# Designing a minibinder against SdhE

The target is the FAD assembly factor SdhE from Rhodanobacteraceae.

Target sequence: MSELSPEQIRAKRMRWHCRRGTTELERLLGRHLDRLLAAGDSRALDLFEQLLAEEDRDLQRWLLGYETCTVPEYVALIHDLRQPA

Starting binder: SSREARKLRRYLRRFARRHRNDAGAGKRMVAFLKVHAKVLIAQKKANARDPRKVRRIRAQLKVIKKSARRLNRLIRRAERRGGGGGSSSSSQ

All structures and binding effects here are predictions from computer-generated interfaces, not measurements.

## K7Q+V35I

Problem: How does K7Q+V35I change the starting binder?

Solution: It is predicted to boost binding greatly and becomes the parent sequence, the best design so far. In binder helix 2, Ile35 keeps valine's contact with target Ala76 and also reaches His79. Gln7, like lysine, only grazes target Thr70. The extra hydrophobic reach is the likelier cause, though neither mutation is tested alone.

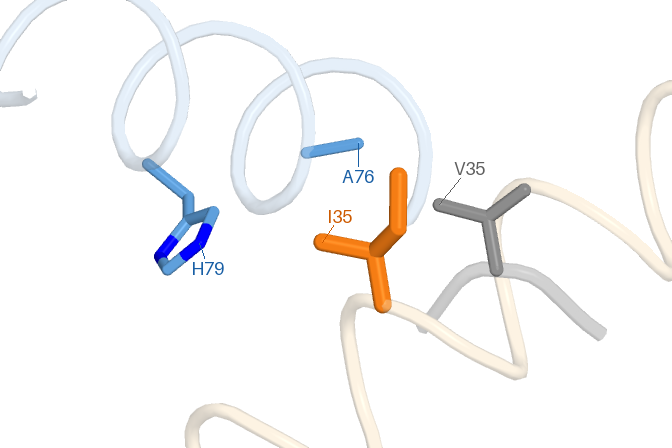
V35I beside target Ala76 and His79, with the old side chain gray, the new one orange and target residues blue. The close-ups each come from a single predicted structure, whose polar contacts are dashed; a bond that most other predictions lack is treated as absent in the text.

## F32N+V39A

Problem: What happens when F32N+V39A alters helix 2?

Solution: The mutant is predicted to bind far worse, with no reliable placement. In the parent sequence, Phe32 lies against target Pro72, Glu73 and Ala76, and Val39 against Val75 and His79. Polar asparagine and short alanine may both cover this surface poorly.

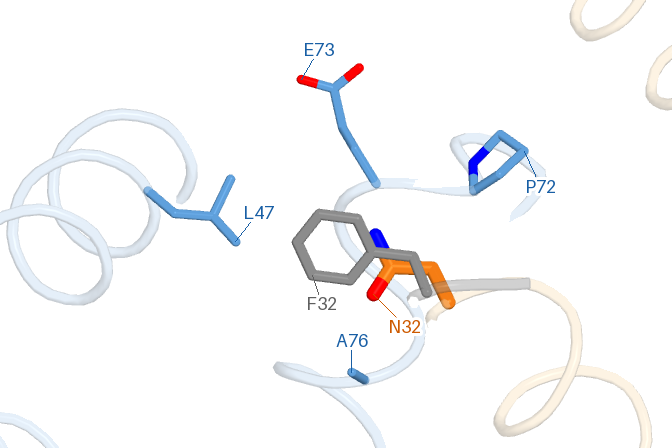
F32N with target Leu47, Pro72, Glu73 and Ala76.

## E4G+L33R+V39G+Q60L

Problem: What does E4G+L33R+V39G+Q60L do across the three helices?

Solution: It is predicted to be very damaging, leaving the pose uncertain. Binder Glu4 rests on target Thr70, which Gln60 only brushes. Arg33 puts a charge where leucine meets target Pro72, and Gly39 removes the side chain covering Val75 and His79. Glycines may also loosen the helices.

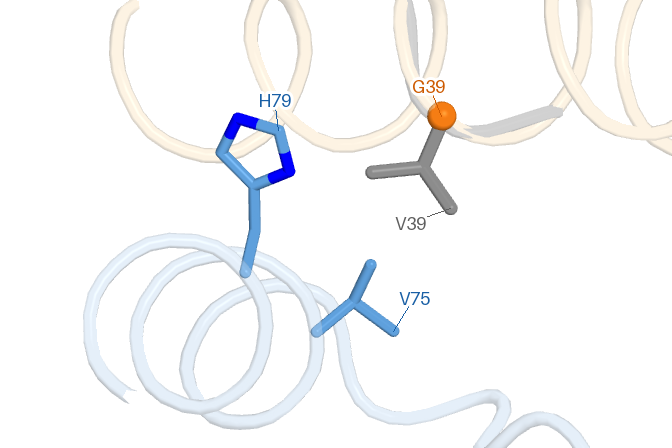
V39G laid onto the earlier pose, with target Val75 and His79.

## F32A+Q43R

Problem: How does F32A+Q43R compare with the parent sequence?

Solution: It is predicted to be advantageous and becomes the parent sequence. Of phenylalanine's target contacts, Ala32 keeps only Pro72, so the ring is evidently dispensable here. Binder Gln43 hydrogen-bonds to target Thr68, whereas Arg43 bonds to the Gly65 backbone and lies along Glu67. Binder Leu40 also gains contact with Thr68. Arginine plausibly suits this loop's backbone oxygens and acidic side chain, but the mutations share the credit.

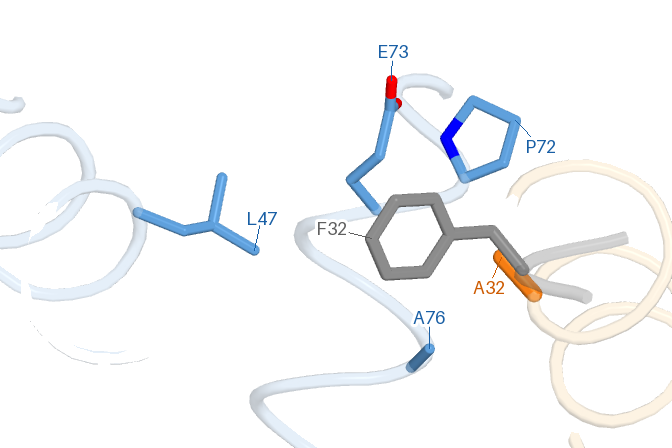
F32A with target Leu47, Pro72, Glu73 and Ala76.

## K38M+N72K

Problem: What follows from K38M+N72K, in helices 2 and 3?

Solution: Predicted binding is much worse, and no dependable pose emerges. Neither Lys38 nor Asn72 of the binder steadily touches the target, so the contacts do not explain the loss.

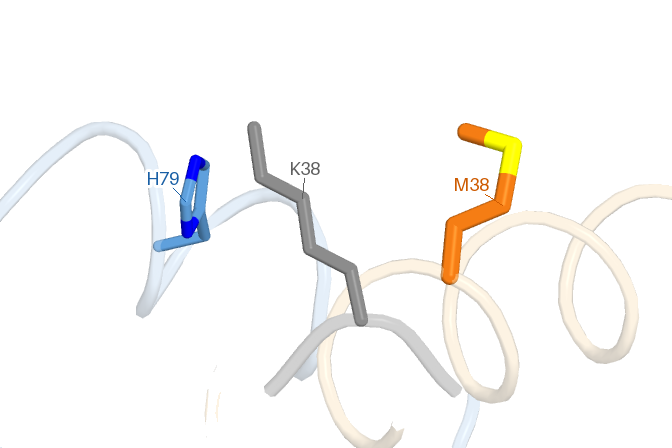
K38M near target His79.

## F15Y+A32P

Problem: How does the binder respond to F15Y+A32P?

Solution: The pair is predicted to diminish binding sharply, with no trustworthy placement. Binder Phe15 only skims target Glu73, while Ala32 sits against target Pro72. Proline lacks the backbone NH needed within a helix and may distort helix 2.

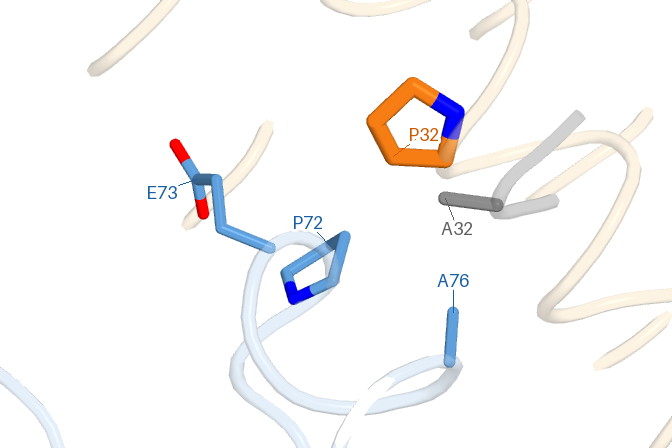
A32P with target Pro72, Glu73 and Ala76.

## Q7I+Y11F+M29L+L33I

Problem: What is the effect of Q7I+Y11F+M29L+L33I?

Solution: It is predicted to be highly damaging, and the pose is unresolved. Binder Tyr11 covers target Val71, Pro72 and Glu73 and hydrogen-bonds to Glu73, using a hydroxyl that phenylalanine lacks. Met29 and Leu33 also meet Pro72, so altered branching could spoil the fit. Gln7 is peripheral.

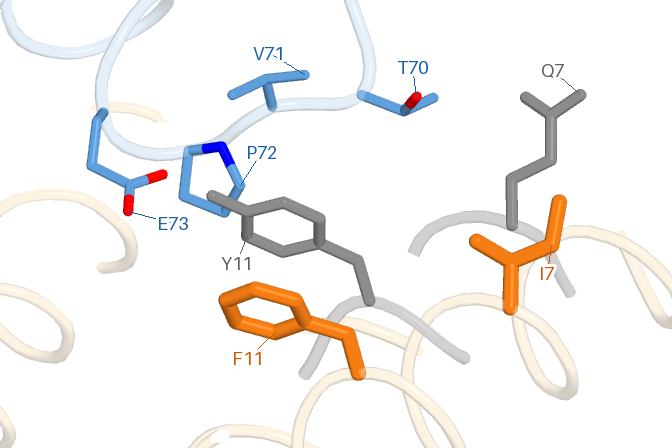
Y11F and Q7I laid onto the earlier pose, with target Thr70, Val71, Pro72 and Glu73.

## L8F+R43Y

Problem: What do the aromatic rings of L8F+R43Y bring?

Solution: The mutant is predicted to bind far worse and has no clear pose. Phenylalanine may crowd target Pro72, which binder Leu8 touches. Tyrosine lacks the charge and flexibility that binder Arg43 offers target Gly65 and Glu67.

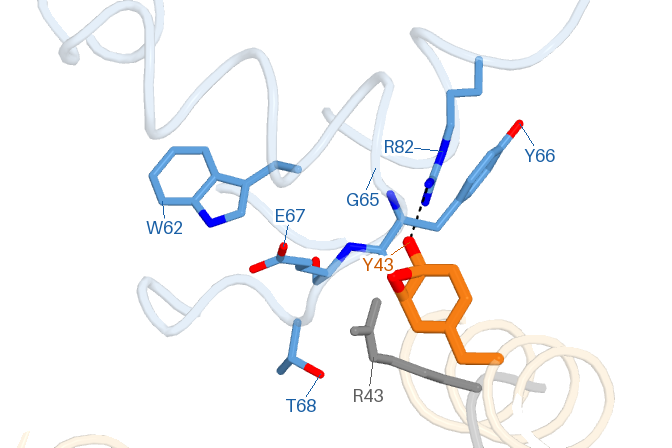
R43Y with target Trp62, Gly65, Tyr66, Glu67, Thr68 and Arg82.

## Q7R+R28Q

Problem: How does moving a positive charge with Q7R+R28Q affect binding?

Solution: It is predicted to diminish binding severely, leaving placement in doubt. Binder Arg28 lies against the target's own Arg43, so glutamine should ease repulsion. Lost packing may outweigh that, or Arg7 may fit poorly where glutamine grazes target Thr70.

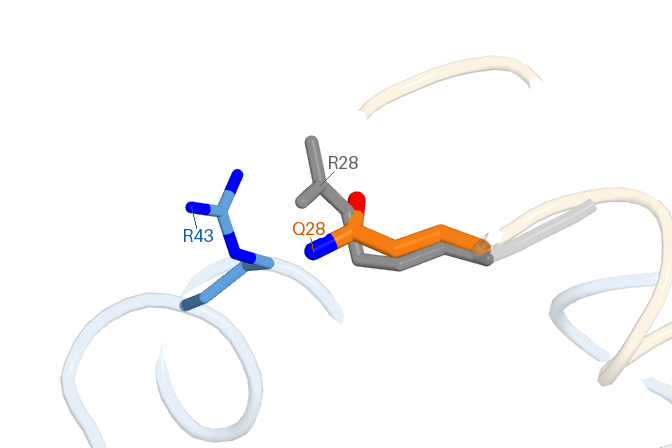
R28Q laid onto the earlier pose, with target Arg43.

## A16V+A31K+K62R+G85D

Problem: What comes of the scattered mutations A16V+A31K+K62R+G85D?

Solution: This mutant is predicted to bind better and becomes the parent sequence. None of these binder positions steadily contacts the target before or after, so any benefit is presumably indirect. In this design, binder Arg43 hydrogen-bonds to target Thr68 and the backbone of both Gly65 and Tyr66.

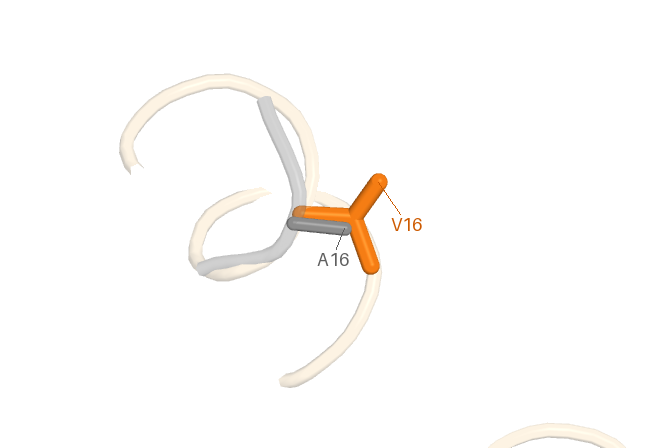
A16V, with no target residue close enough to draw.

## Q7A+K45R

Problem: Where does Q7A+K45R leave the binder?

Solution: It is predicted to be tolerated, with about equal binding, and the parent sequence stays. Ala7 brushes target Thr70 as glutamine does, and binder position 45 stays positive and without steady contact.

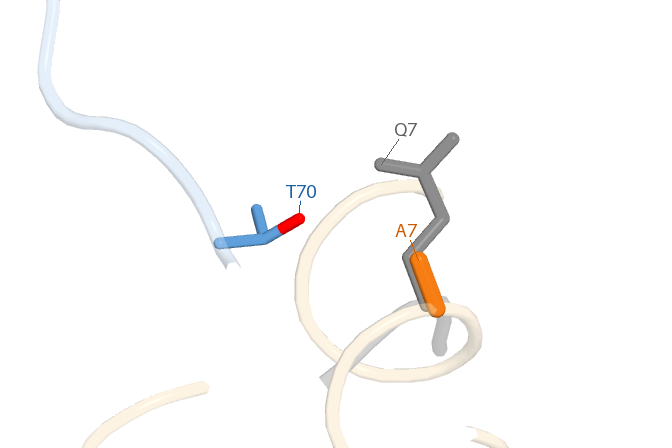
Q7A beside target Thr70.

## M29L+R43Y

Problem: How does M29L+R43Y fare?

Solution: A large loss of binding is predicted, without a credible pose. Binder Met29 lies against target Pro72 and Glu73, where branched leucine may fit less well. Tyrosine is unlikely to reproduce binder Arg43's hydrogen bonds to the loop. Both mutations have appeared in earlier losses, but never alone.

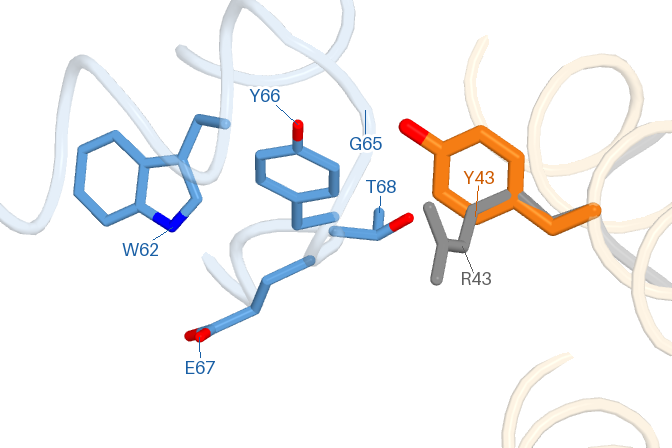
R43Y laid onto the earlier pose, with target Trp62, Gly65, Tyr66, Glu67 and Thr68.

## R56K+I75V

Problem: What does R56K+I75V do in helix 3?

Solution: The pair is predicted to be neutral, so the parent sequence remains. Both binder positions keep their chemical character, and neither steadily meets the target before or after.

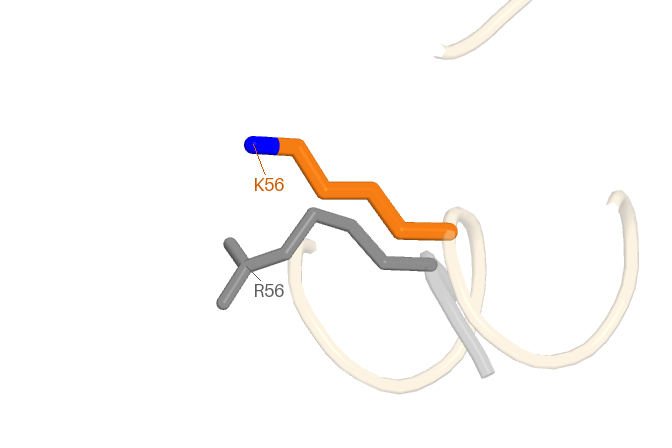
R56K, with no target residue near enough to show.

## L33F+R43I

Problem: How does L33F+R43I change the helix 2 interface?

Solution: It is predicted to be strongly damaging, with no settled pose. Phenylalanine adds bulk where binder Leu33 meets target Pro72, and the Ile43 side chain cannot hydrogen-bond to the target loop. Either could account for the loss.

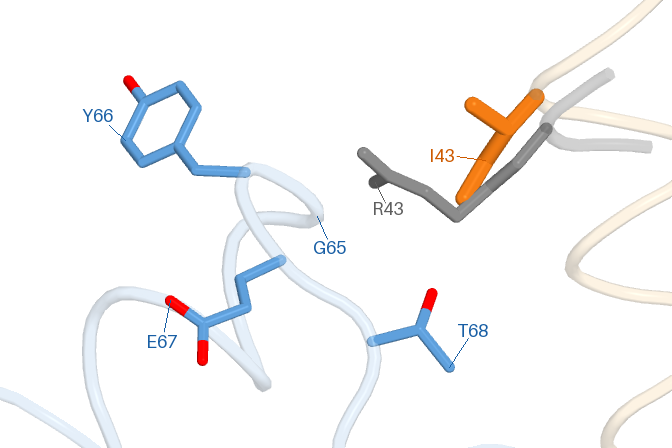
R43I laid onto the earlier pose, with target Gly65, Tyr66, Glu67 and Thr68.

## Y11I+A32Y+H36F+R43K

Problem: What results from Y11I+A32Y+H36F+R43K?

Solution: The mutant is predicted to bind much worse and cannot be reliably placed. Ile11 gives up tyrosine's bond to target Glu73. Tyr32 adds bulk beside target Pro72, and Phe36 replaces a histidine touching Thr70, Pro72 and Val75. Lys43 keeps the charge but lacks arginine's broad hydrogen-bonding group. No single culprit can be identified.

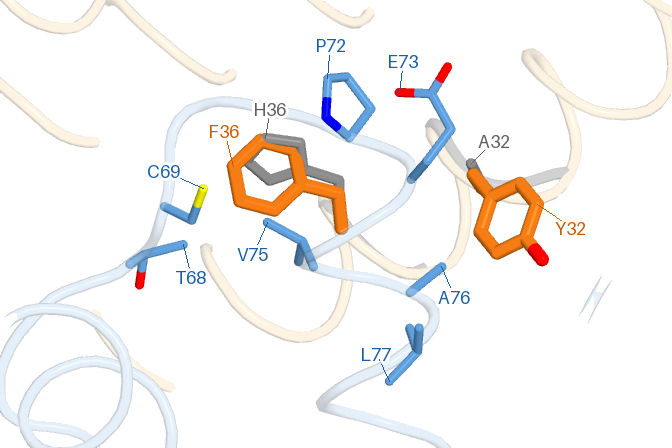
H36F and A32Y laid onto the earlier pose, with target residues including Pro72, Glu73, Val75 and Ala76.

## Q7N+L8K+R28K+R43L

Problem: What does the model make of Q7N+L8K+R28K+R43L?

Solution: It is predicted to bind far worse, in a different pose. Binder position 7 leaves target Thr70 to hydrogen-bond with Glu26. Position 8 trades Pro72 for Trp16 and Arg19, near the like charge of Arg20. Lys28 leaves target Arg43 for Ile9 and the Leu4 backbone, while binder Leu43 merely grazes Gln50. Losing both a nonpolar contact and the loop bonds probably undermines the original site.

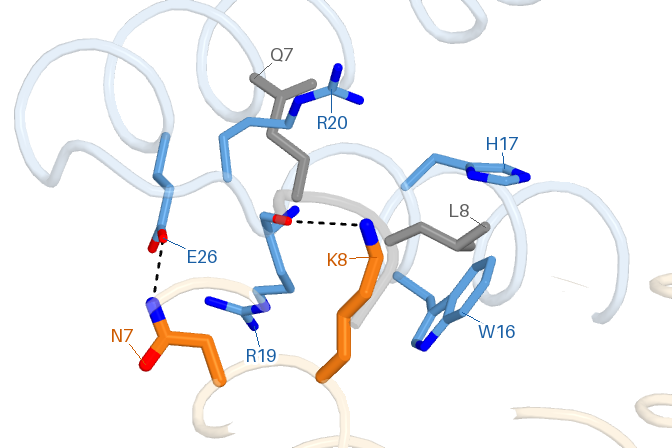
L8K and Q7N, with the old binder laid onto the new pose, near target Trp16, His17, Arg19, Arg20 and Glu26.

## I35L+R43H

Problem: How does I35L+R43H perform?

Solution: Predicted binding falls steeply, and the pose is indeterminate. Leucine reshapes binder Ile35's contact with target Ala76 and His79. Histidine, shorter than arginine and mostly neutral, probably cannot span the loop from Gly65 to Thr68.

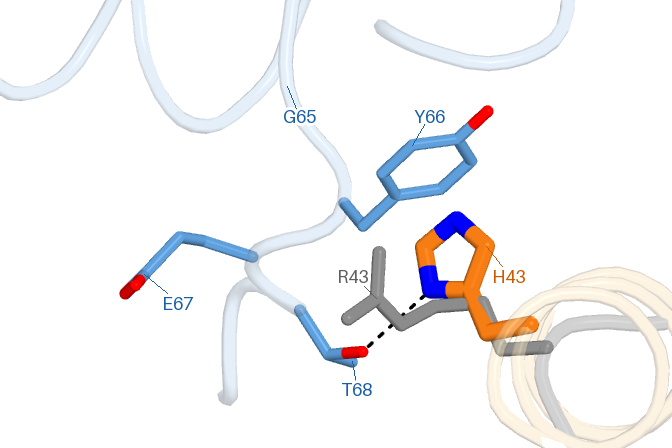
R43H with target Gly65, Tyr66, Glu67 and Thr68.

## What the predictions favor

The best design combines K7Q+V35I, F32A+Q43R and A16V+A31K+K62R+G85D. It is predicted to bind far better than the starting binder, with a confidently modelled interface.

Final binder: SSREARQLRRYLRRFVRRHRNDAGAGKRMVKALKIHAKVLIARKKANARDPRKVRRIRAQLRVIKKSARRLNRLIRRAERRGGGDGSSSSSQ

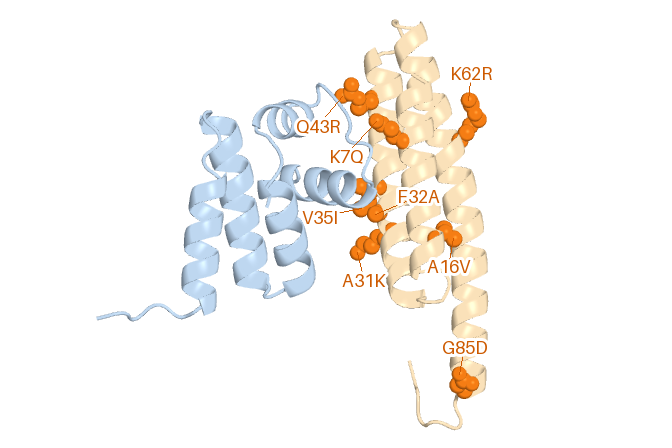
The final complex, with the target pale blue, the binder pale orange and side chains that differ from the start as orange spheres.

The predictions favor largely nonpolar cover around target Pro72, supplied by binder Leu8, Tyr11, Met29, Ala32, Leu33 and His36, with Tyr11 also hydrogen-bonding to Glu73. Aliphatic Ile35 and Val39 suit target Val75, Ala76 and His79. Along the target loop, binder Glu4 meets Thr70, Leu40 meets Thr68, and Arg43 supplies hydrogen bonds. Every mutant replacing that arginine is predicted to bind far worse, though each carries other mutations. Binder Arg28 is worth keeping provisionally, despite the like charge beside it.

The predictions argue against proline in helix 2, shrinking binder Val39, and adding charge or bulk around target Pro72. Alanine at binder position 7 and conservative mutations at 45, 56 and 75 appear tolerated, but lacking a target contact does not guarantee that a position is free to change.